A phenylalanine, set in a strand between a glutamate and a serine, was the only aromatic residue in the site considered here. Around it lay further strands and several acidic side chains on nearby loops and helices. The target was a DUF1905 domain-containing protein, and the binder was a nanobody. All structures and changes in binding described here were predicted by computation, and none was measured.

Target sequence: MDLEFSGEIVWWRGPAPYHFVRVPDGESAQIEAVKHLVTYGWGVIPVTAVVGDTEFTTSLFPKDGAFLVPLKDGVRQAESLELGEVVSIRLILDV

Starting nanobody: DVQLVESGGGLVQPGGSLRLSCAASESISRFNVMAWYRQGPGEQRELVAVIFLSGKATYADSVKGRFTISRDNAKNMVYLLMSNLRPEDTAVYYCNRQRKRPWGQGTQVTVSS

Structure prediction before any mutation:
Amino acid sequence: MDLEFSGEIVWWRGPAPYHFVRVPDGESAQIEAVKHLVTYGWGVIPVTAVVGDTEFTTSLFPKDGAFLVPLKDGVRQAESLELGEVVSIRLILDV
Amino acid sequence: DVQLVESGGGLVQPGGSLRLSCAASESISRFNVMAWYRQGPGEQRELVAVIFLSGKATYADSVKGRFTISRDNAKNMVYLLMSNLRPEDTAVYYCNRQRKRPWGQGTQVTVSS
């Protein structure tokens, strides 16, 4: 499954890395529909993400009926990402 | 560094149309996204439209239904077709892949009676 969207970088004080992009409702619904095929025993949803020139692996965080894409420090430095910016993301789920 | 040259701007009346062009110094087929940004007087640069390698496009709410982004990977060009222009669309328009330096000089679009 290959999802493409844009979203604002937001702060969430919950877990590291504290910087996230919310997956839009339409794409979140597509992820919800297939999460049982891709999740491991602890509800982890592994993804590959592409932001700018950087490809990285991570796991989605469920929050408020949607999903958050965590933006690790290395990714933010490589792509010069800051809070409030709108970024474009390609998510790849291996279903 | 990728060099970017924007063109096609000008003075148009409200309701008019313009087609902006962006020439890149490197093959854009290597970039997952190409995008148009704009900066109005005294404002910060804002994202206007995005096009992915897949051909999927996304737009700022303020321009949905009026603007169309496209890319021609073979010609190394990105376009923005602007229709039904409004005075609030007045800005310098820039292309970029995702806020990467260096920016081009941009192309001025002025919508005025």

Residues are numbered sequentially along each chain, with no antibody numbering scheme. At the outset, the binder's CDR2 lay against the target strand carrying E4, F5 and S6, while CDR3 reached the target's G52, D53, E79 and S88. Binder N32 in CDR1 rested on target R90, and framework L47 on target V86. Each round altered the parent sequence, meaning the best design so far, and was compared with it.

The first round combined K56→P in CDR2 with R97→N in CDR3, and the model suggested that the pair greatly hindered recognition of the target. K56 had lain against target E4, hydrogen bonded to its backbone and formed a salt bridge with target E27. R97 had paired with target D53. The variant lacked both positive charges and could not be placed reliably, though the loss could not be assigned to either replacement.

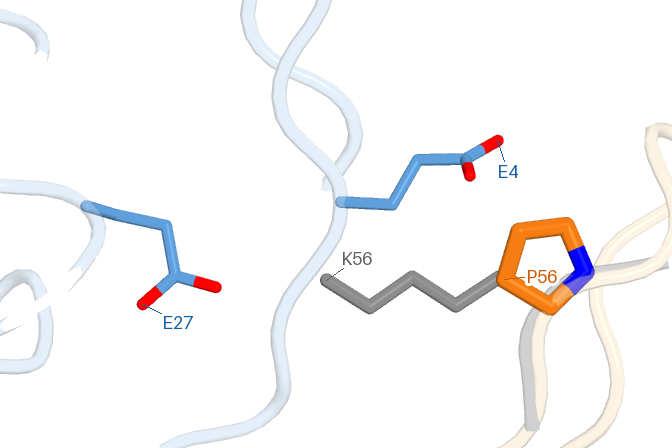
K56→P near target E4 and E27, with the variant laid onto the parent's pose, the old side chain in gray, the new one in orange and target residues in blue. Only one of the repeated predictions is pictured each time, with dashes for its possible hydrogen bonds; the text follows the consensus of the predictions, so the two can differ.

The R99→G variant, altered in CDR3, was predicted to bind less tightly than the parent sequence. The arginine had only grazed target E85, and glycine made no persistent contact, although binder Q98 now packed against target S88. Losing a positive charge near an acid, or loosening the loop, may have been the cost.

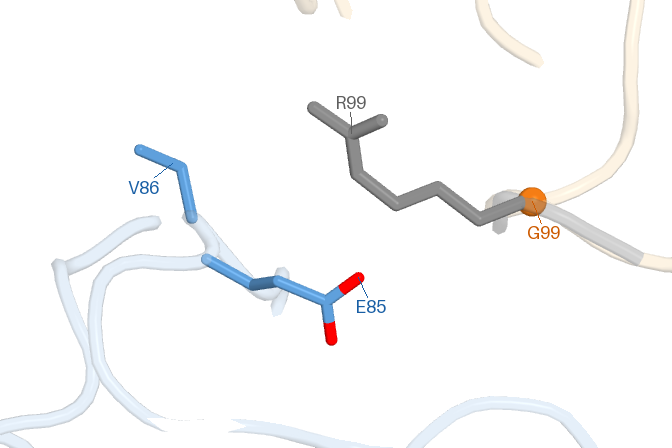
R99→G beside target E85 and V86.

With F52→L introduced into CDR2, binding was expected to weaken sharply. The binder's phenylalanine had rested across target E4, F5 and S88, and with leucine no convincing complex emerged. Leucine is also hydrophobic, so the broad, flat shape of the ring probably mattered.

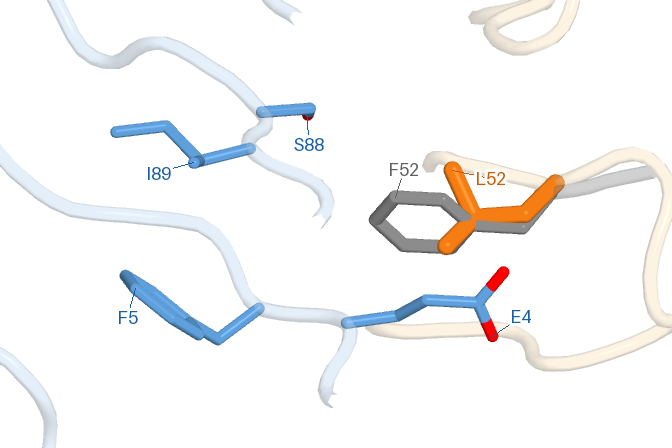
F52→L, overlaid on the parent's pose, with target E4, F5, S88 and I89.

For R97→K in CDR3, the computed change in binding was a large decrease. Lysine still formed the salt bridge to target D53, so the contacts did not explain the result. Arginine's longer reach and flat guanidinium group may have offered a geometry that a simple amine could not.

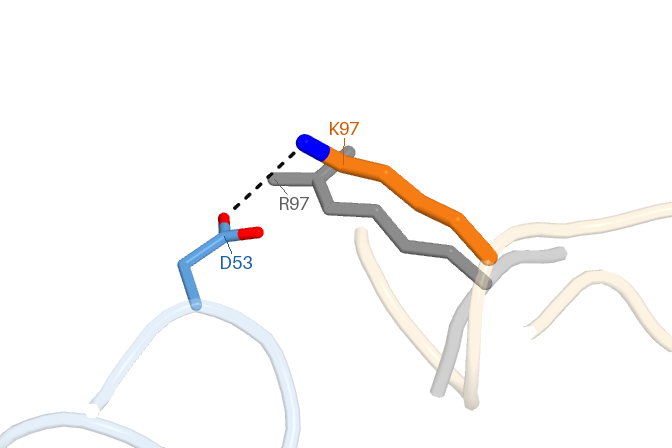
R97→K opposite target D53.

The model suggested that Q98→I, next along CDR3, severely impaired recognition. Glutamine had packed against target G52 and hydrogen bonded to the backbone of target S88. Isoleucine has no polar side-chain group and branches close to the main chain, either of which might explain why the variant found no dependable position.

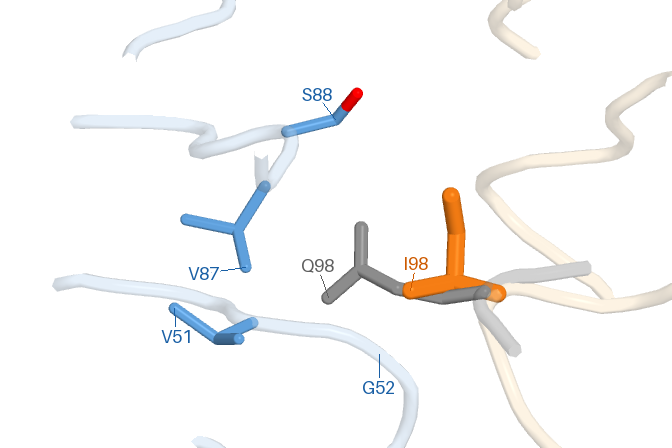
Q98→I among target V51, G52, V87 and S88.

A variant carrying both Q98→N and R99→N was predicted to bind less tightly than the parent. The shorter amide at 98 only brushed target V51, G52, V87 and S88, without the backbone hydrogen bond, while N99 skimmed target E85 as arginine had. Binder T58 also lost its hydrogen bond to target S6. Shorter reach and lost charge could both have contributed.

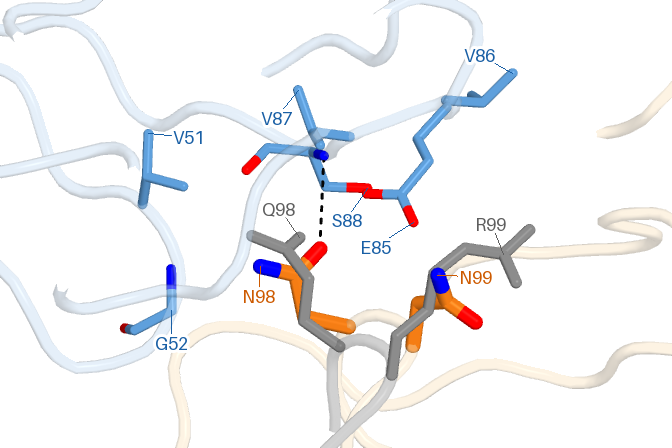
Q98→N and R99→N with target V51, G52 and the stretch from E85 to S88.

When F52→V and R97→M were introduced together, predicted binding fell steeply. Valine offered much less surface than the ring to target E4, F5 and S88, and methionine had no charge for target D53. With CDR2 and CDR3 both altered, the model settled on no trustworthy arrangement, and the two effects remained inseparable.

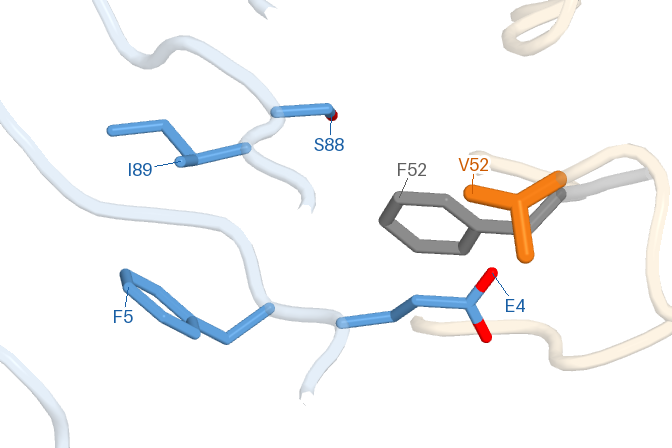
F52→V, superimposed on the parent's pose, near target E4, F5, S88 and I89.

The computed effect of R97→L alone was a large loss of binding. An aliphatic group took the place of the cation that had paired with target D53, and the binder could no longer be positioned with confidence. A hydrocarbon is a poor partner for a carboxylate.

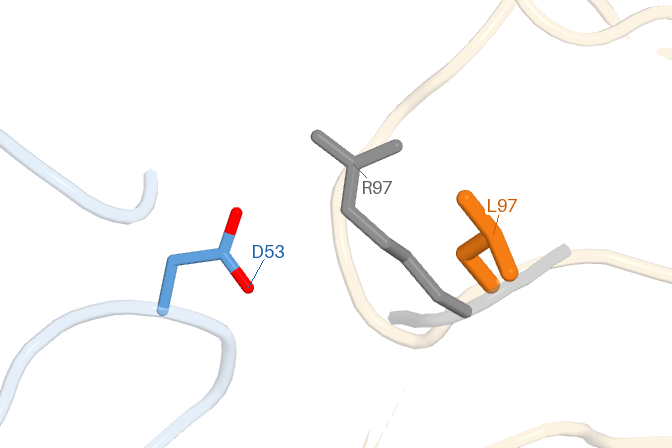
R97→L and target D53.

According to the model, R97→Y also greatly hindered recognition, and again no reliable complex was obtained. Tyrosine can donate a hydrogen bond, but it cannot reproduce the salt bridge to target D53. Taken with the lysine result, this suggested that the position needed arginine's shape as well as its charge.

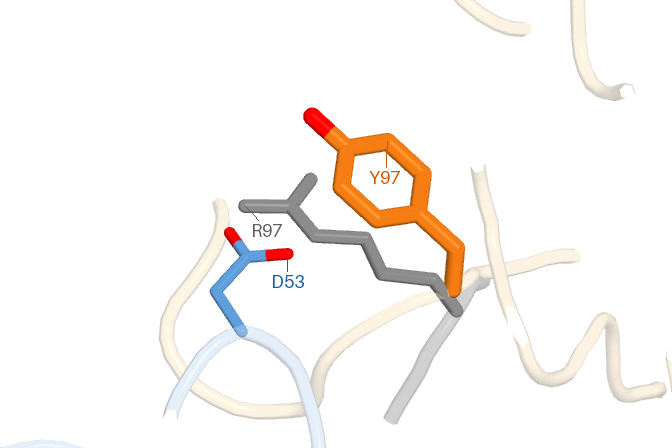
R97→Y and target D53.

The variant with K56→R and R99→I was predicted to bind more weakly than the parent. R56 preserved lysine's contacts with target E4 and E27, whereas I99 lost the light touch on target E85. Binder Q98 gained a hydrogen bond to target E79, and binder K100 and R101 gained salt bridges to target E85 and D53, respectively. However, binder N32, L47 and T58 lost their hold on target R90, V86 and S6. The gains in CDR3 apparently did not repay those losses.

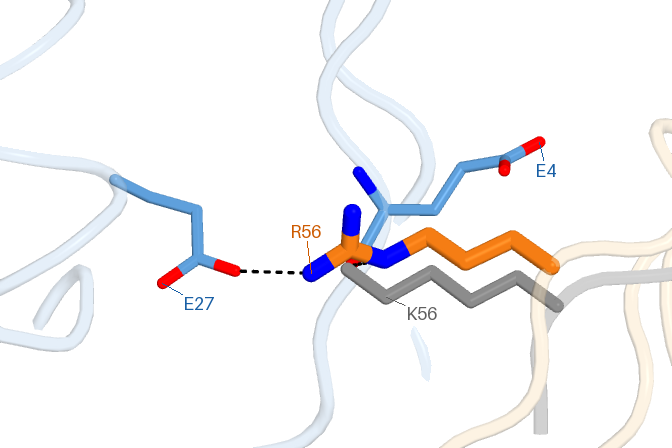
K56→R with target E4 and E27.

With Q98→S in place, binding was expected to become much weaker, and the model gave no credible complex. Serine is polar, but it was probably too short to stand in for glutamine against target G52 and the backbone of target S88.

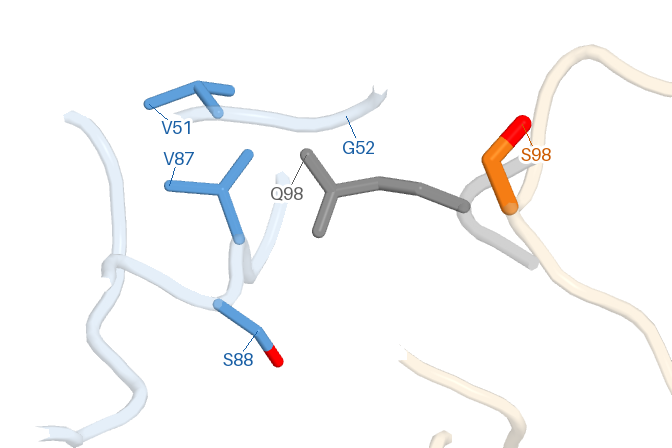
Q98→S near target V51, G52, V87 and S88.

For K100→R in CDR3, the predicted change was a decrease in binding. Arginine kept the salt bridge to target E79 and added one to target D53. Binder R99 also packed and paired with target E85, and binder Q98 hydrogen bonded to the backbone of target G52. These gains left the decrease unexplained, a reminder that added contacts need not mean a better design.

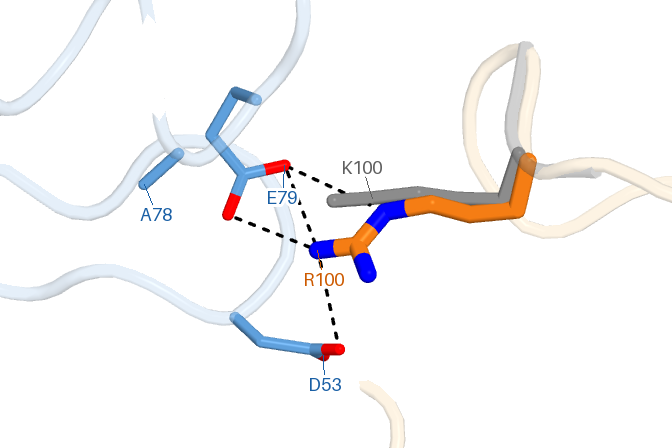
K100→R with target D53, A78 and E79.

The model suggested that K56→H left recognition essentially unchanged, and the parent sequence was retained. Histidine kept the packing and backbone hydrogen bond with target E4 but gave up the salt bridge to target E27, while binder F52 gained contact with target I89. The E27 bridge therefore seemed dispensable, at least in this setting.

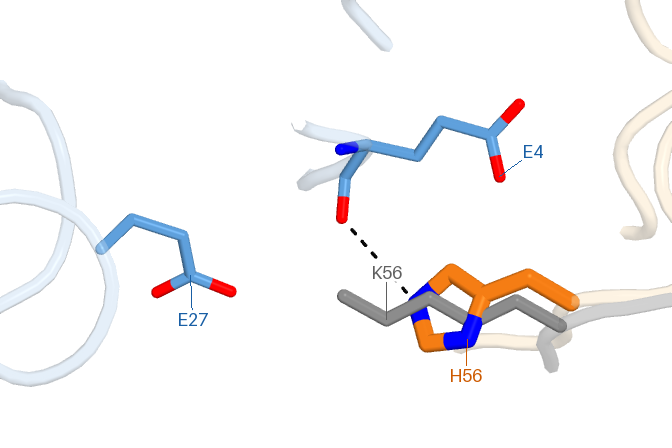
K56→H beside target E4 and E27.

The variant pairing S54→N in CDR2 with Q98→L was predicted to bind far less tightly. S54 had hydrogen bonded to target E4, and Q98 to the backbone of target S88. No reliable complex remained in which to inspect either replacement. Leucine's lack of polarity was a plausible cause, but the larger side chain at 54 could also have interfered.

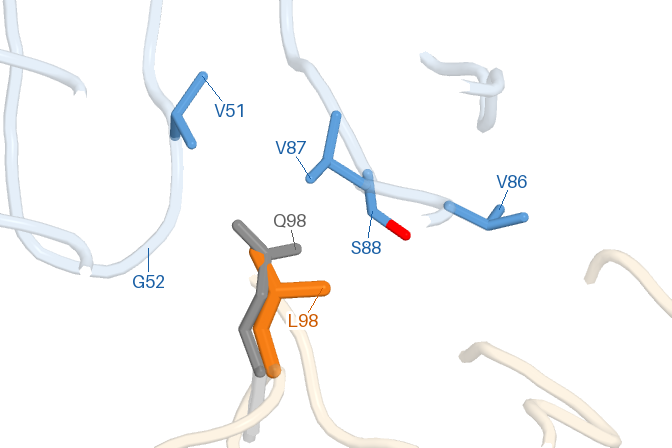
Q98→L, laid onto the parent's pose, with target V51, G52, V86, V87 and S88.

When F31→L in CDR1 and T58→P in CDR2 were introduced, expected binding dropped greatly and the binder's placement became uncertain. F31 had made no lasting contact with the target, whereas T58 had hydrogen bonded to target S6. Proline removes the hydroxyl and constrains the backbone, although an indirect effect of losing the ring at 31 could not be excluded.

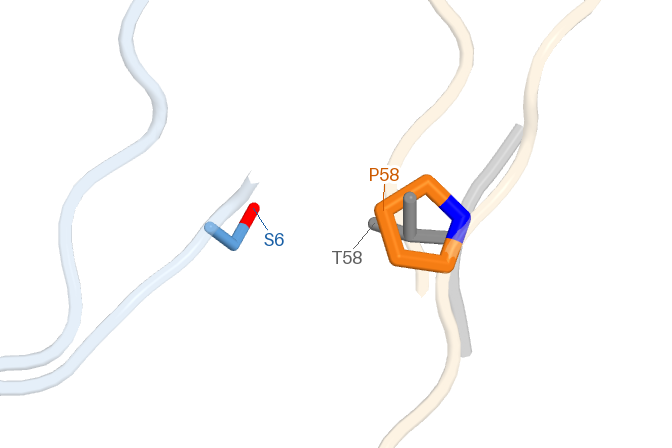
T58→P next to target S6.

For V50→A in CDR2, the computed change in binding was an increase, and this variant became the parent sequence. Valine and alanine alike only grazed target S6 and S88. The differences lay nearby: binder F52 now also packed on target I89 and binder T58 on target F5, while binder N32 slipped away from target R90. The smaller side chain may have let CDR2 settle closer to the target strands.

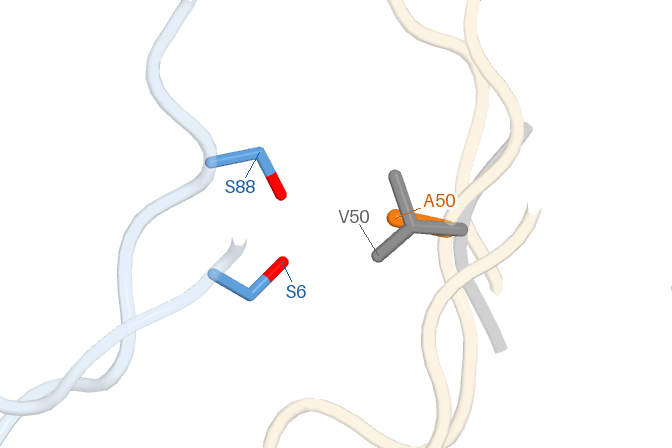
V50→A near target S6 and S88.

The model suggested that N32→Q in CDR1 together with Q98→D enhanced recognition, and both were carried forward alongside A50. N32 had made only glancing contact with target E4 and R90, but the longer glutamine hydrogen bonded to E4. At 98, packing against target G52 gave way to a hydrogen bond with its backbone. Binder R99 now hydrogen bonded to the backbones of target E79 and S80 and formed a salt bridge with target E85. Aspartate may have helped to orient the loop, but neither replacement was tested alone.

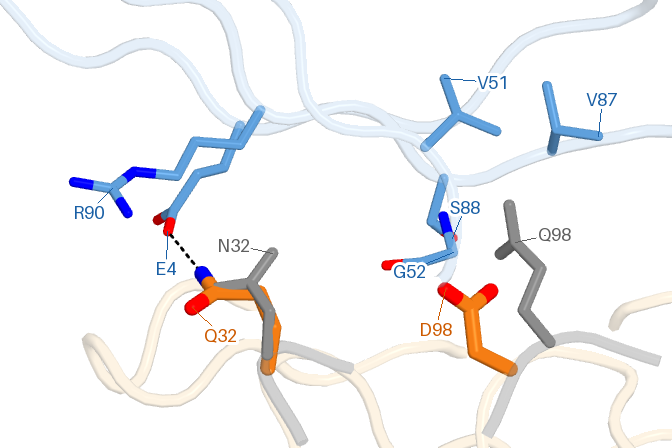
Q98→D and N32→Q with target E4, V51, G52, V87, S88 and R90.

The D98→T variant was predicted to bind much less tightly than this new parent. Threonine packed against target G52 without the backbone hydrogen bond, and binder R99 lost its bond to the backbone of target E79. Fresh contacts from binder Q32 to target R90 and from R99 to target E85 did not compensate. The result suggested that aspartate helped to organize this part of CDR3.

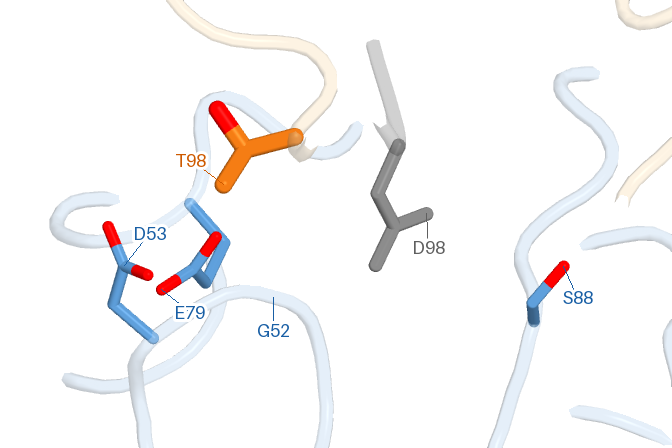
D98→T with target G52, D53, E79 and S88.

With F52→R introduced, binding was expected to weaken drastically, and no dependable complex was found. In the parent, the ring had covered target E4, F5, S88 and I89. A flexible, charged side chain presumably could not reproduce that packing, even with an acid close by.

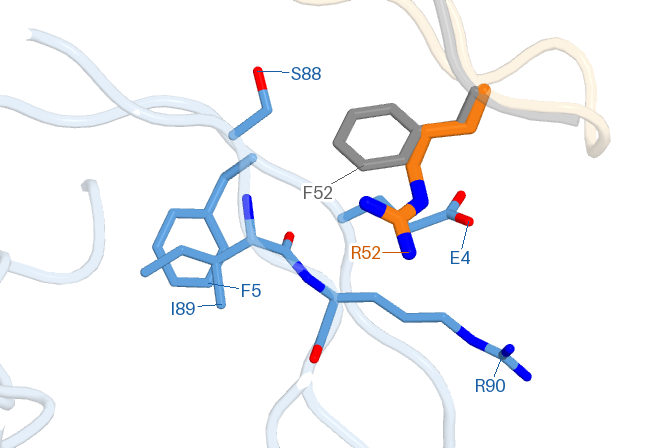
F52→R, overlaid on the parent's pose, with target E4, F5, S88, I89 and R90.

The best design overall therefore carried N32→Q, V50→A and Q98→D. It was predicted to bind far better than the starting nanobody, and its interface was modelled with confidence.

Final nanobody: DVQLVESGGGLVQPGGSLRLSCAASESISRFQVMAWYRQGPGEQRELVAAIFLSGKATYADSVKGRFTISRDNAKNMVYLLMSNLRPEDTAVYYCNRDRKRPWGQGTQVTVSS

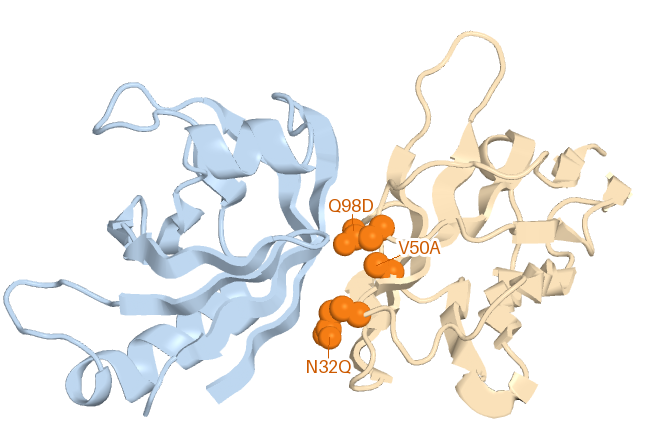
The whole final complex, with the target in pale blue, the binder in pale orange and the side chains that differ from the start as orange spheres.

On the target's strands, the predictions favored a phenylalanine at binder position 52, covering target E4, F5, S88 and I89, with a small alanine nearby at 50. Polar binder side chains completed this patch: Q32 and S54 bonded to target E4, and T58 to target S6. Position 56 accepted lysine or histidine, both of which reached the E4 backbone. Binder V33 and L47 added packing on target S88 and V86.

Along the target's acidic loops and helix, the predictions favored a basic CDR3 with particular side chains: arginine at 97 for target D53, arginine at 99 for target E85 and the backbones of E79 and S80, and lysine at 100 for target D53 and E79. Position 98 did best with a side chain that hydrogen bonded to the target backbone, above all aspartate in the company of Q32. The predictions argued against giving up the ring at 52 or either arginine, against isoleucine, serine or threonine at 98, and against assuming that lysine and arginine were interchangeable.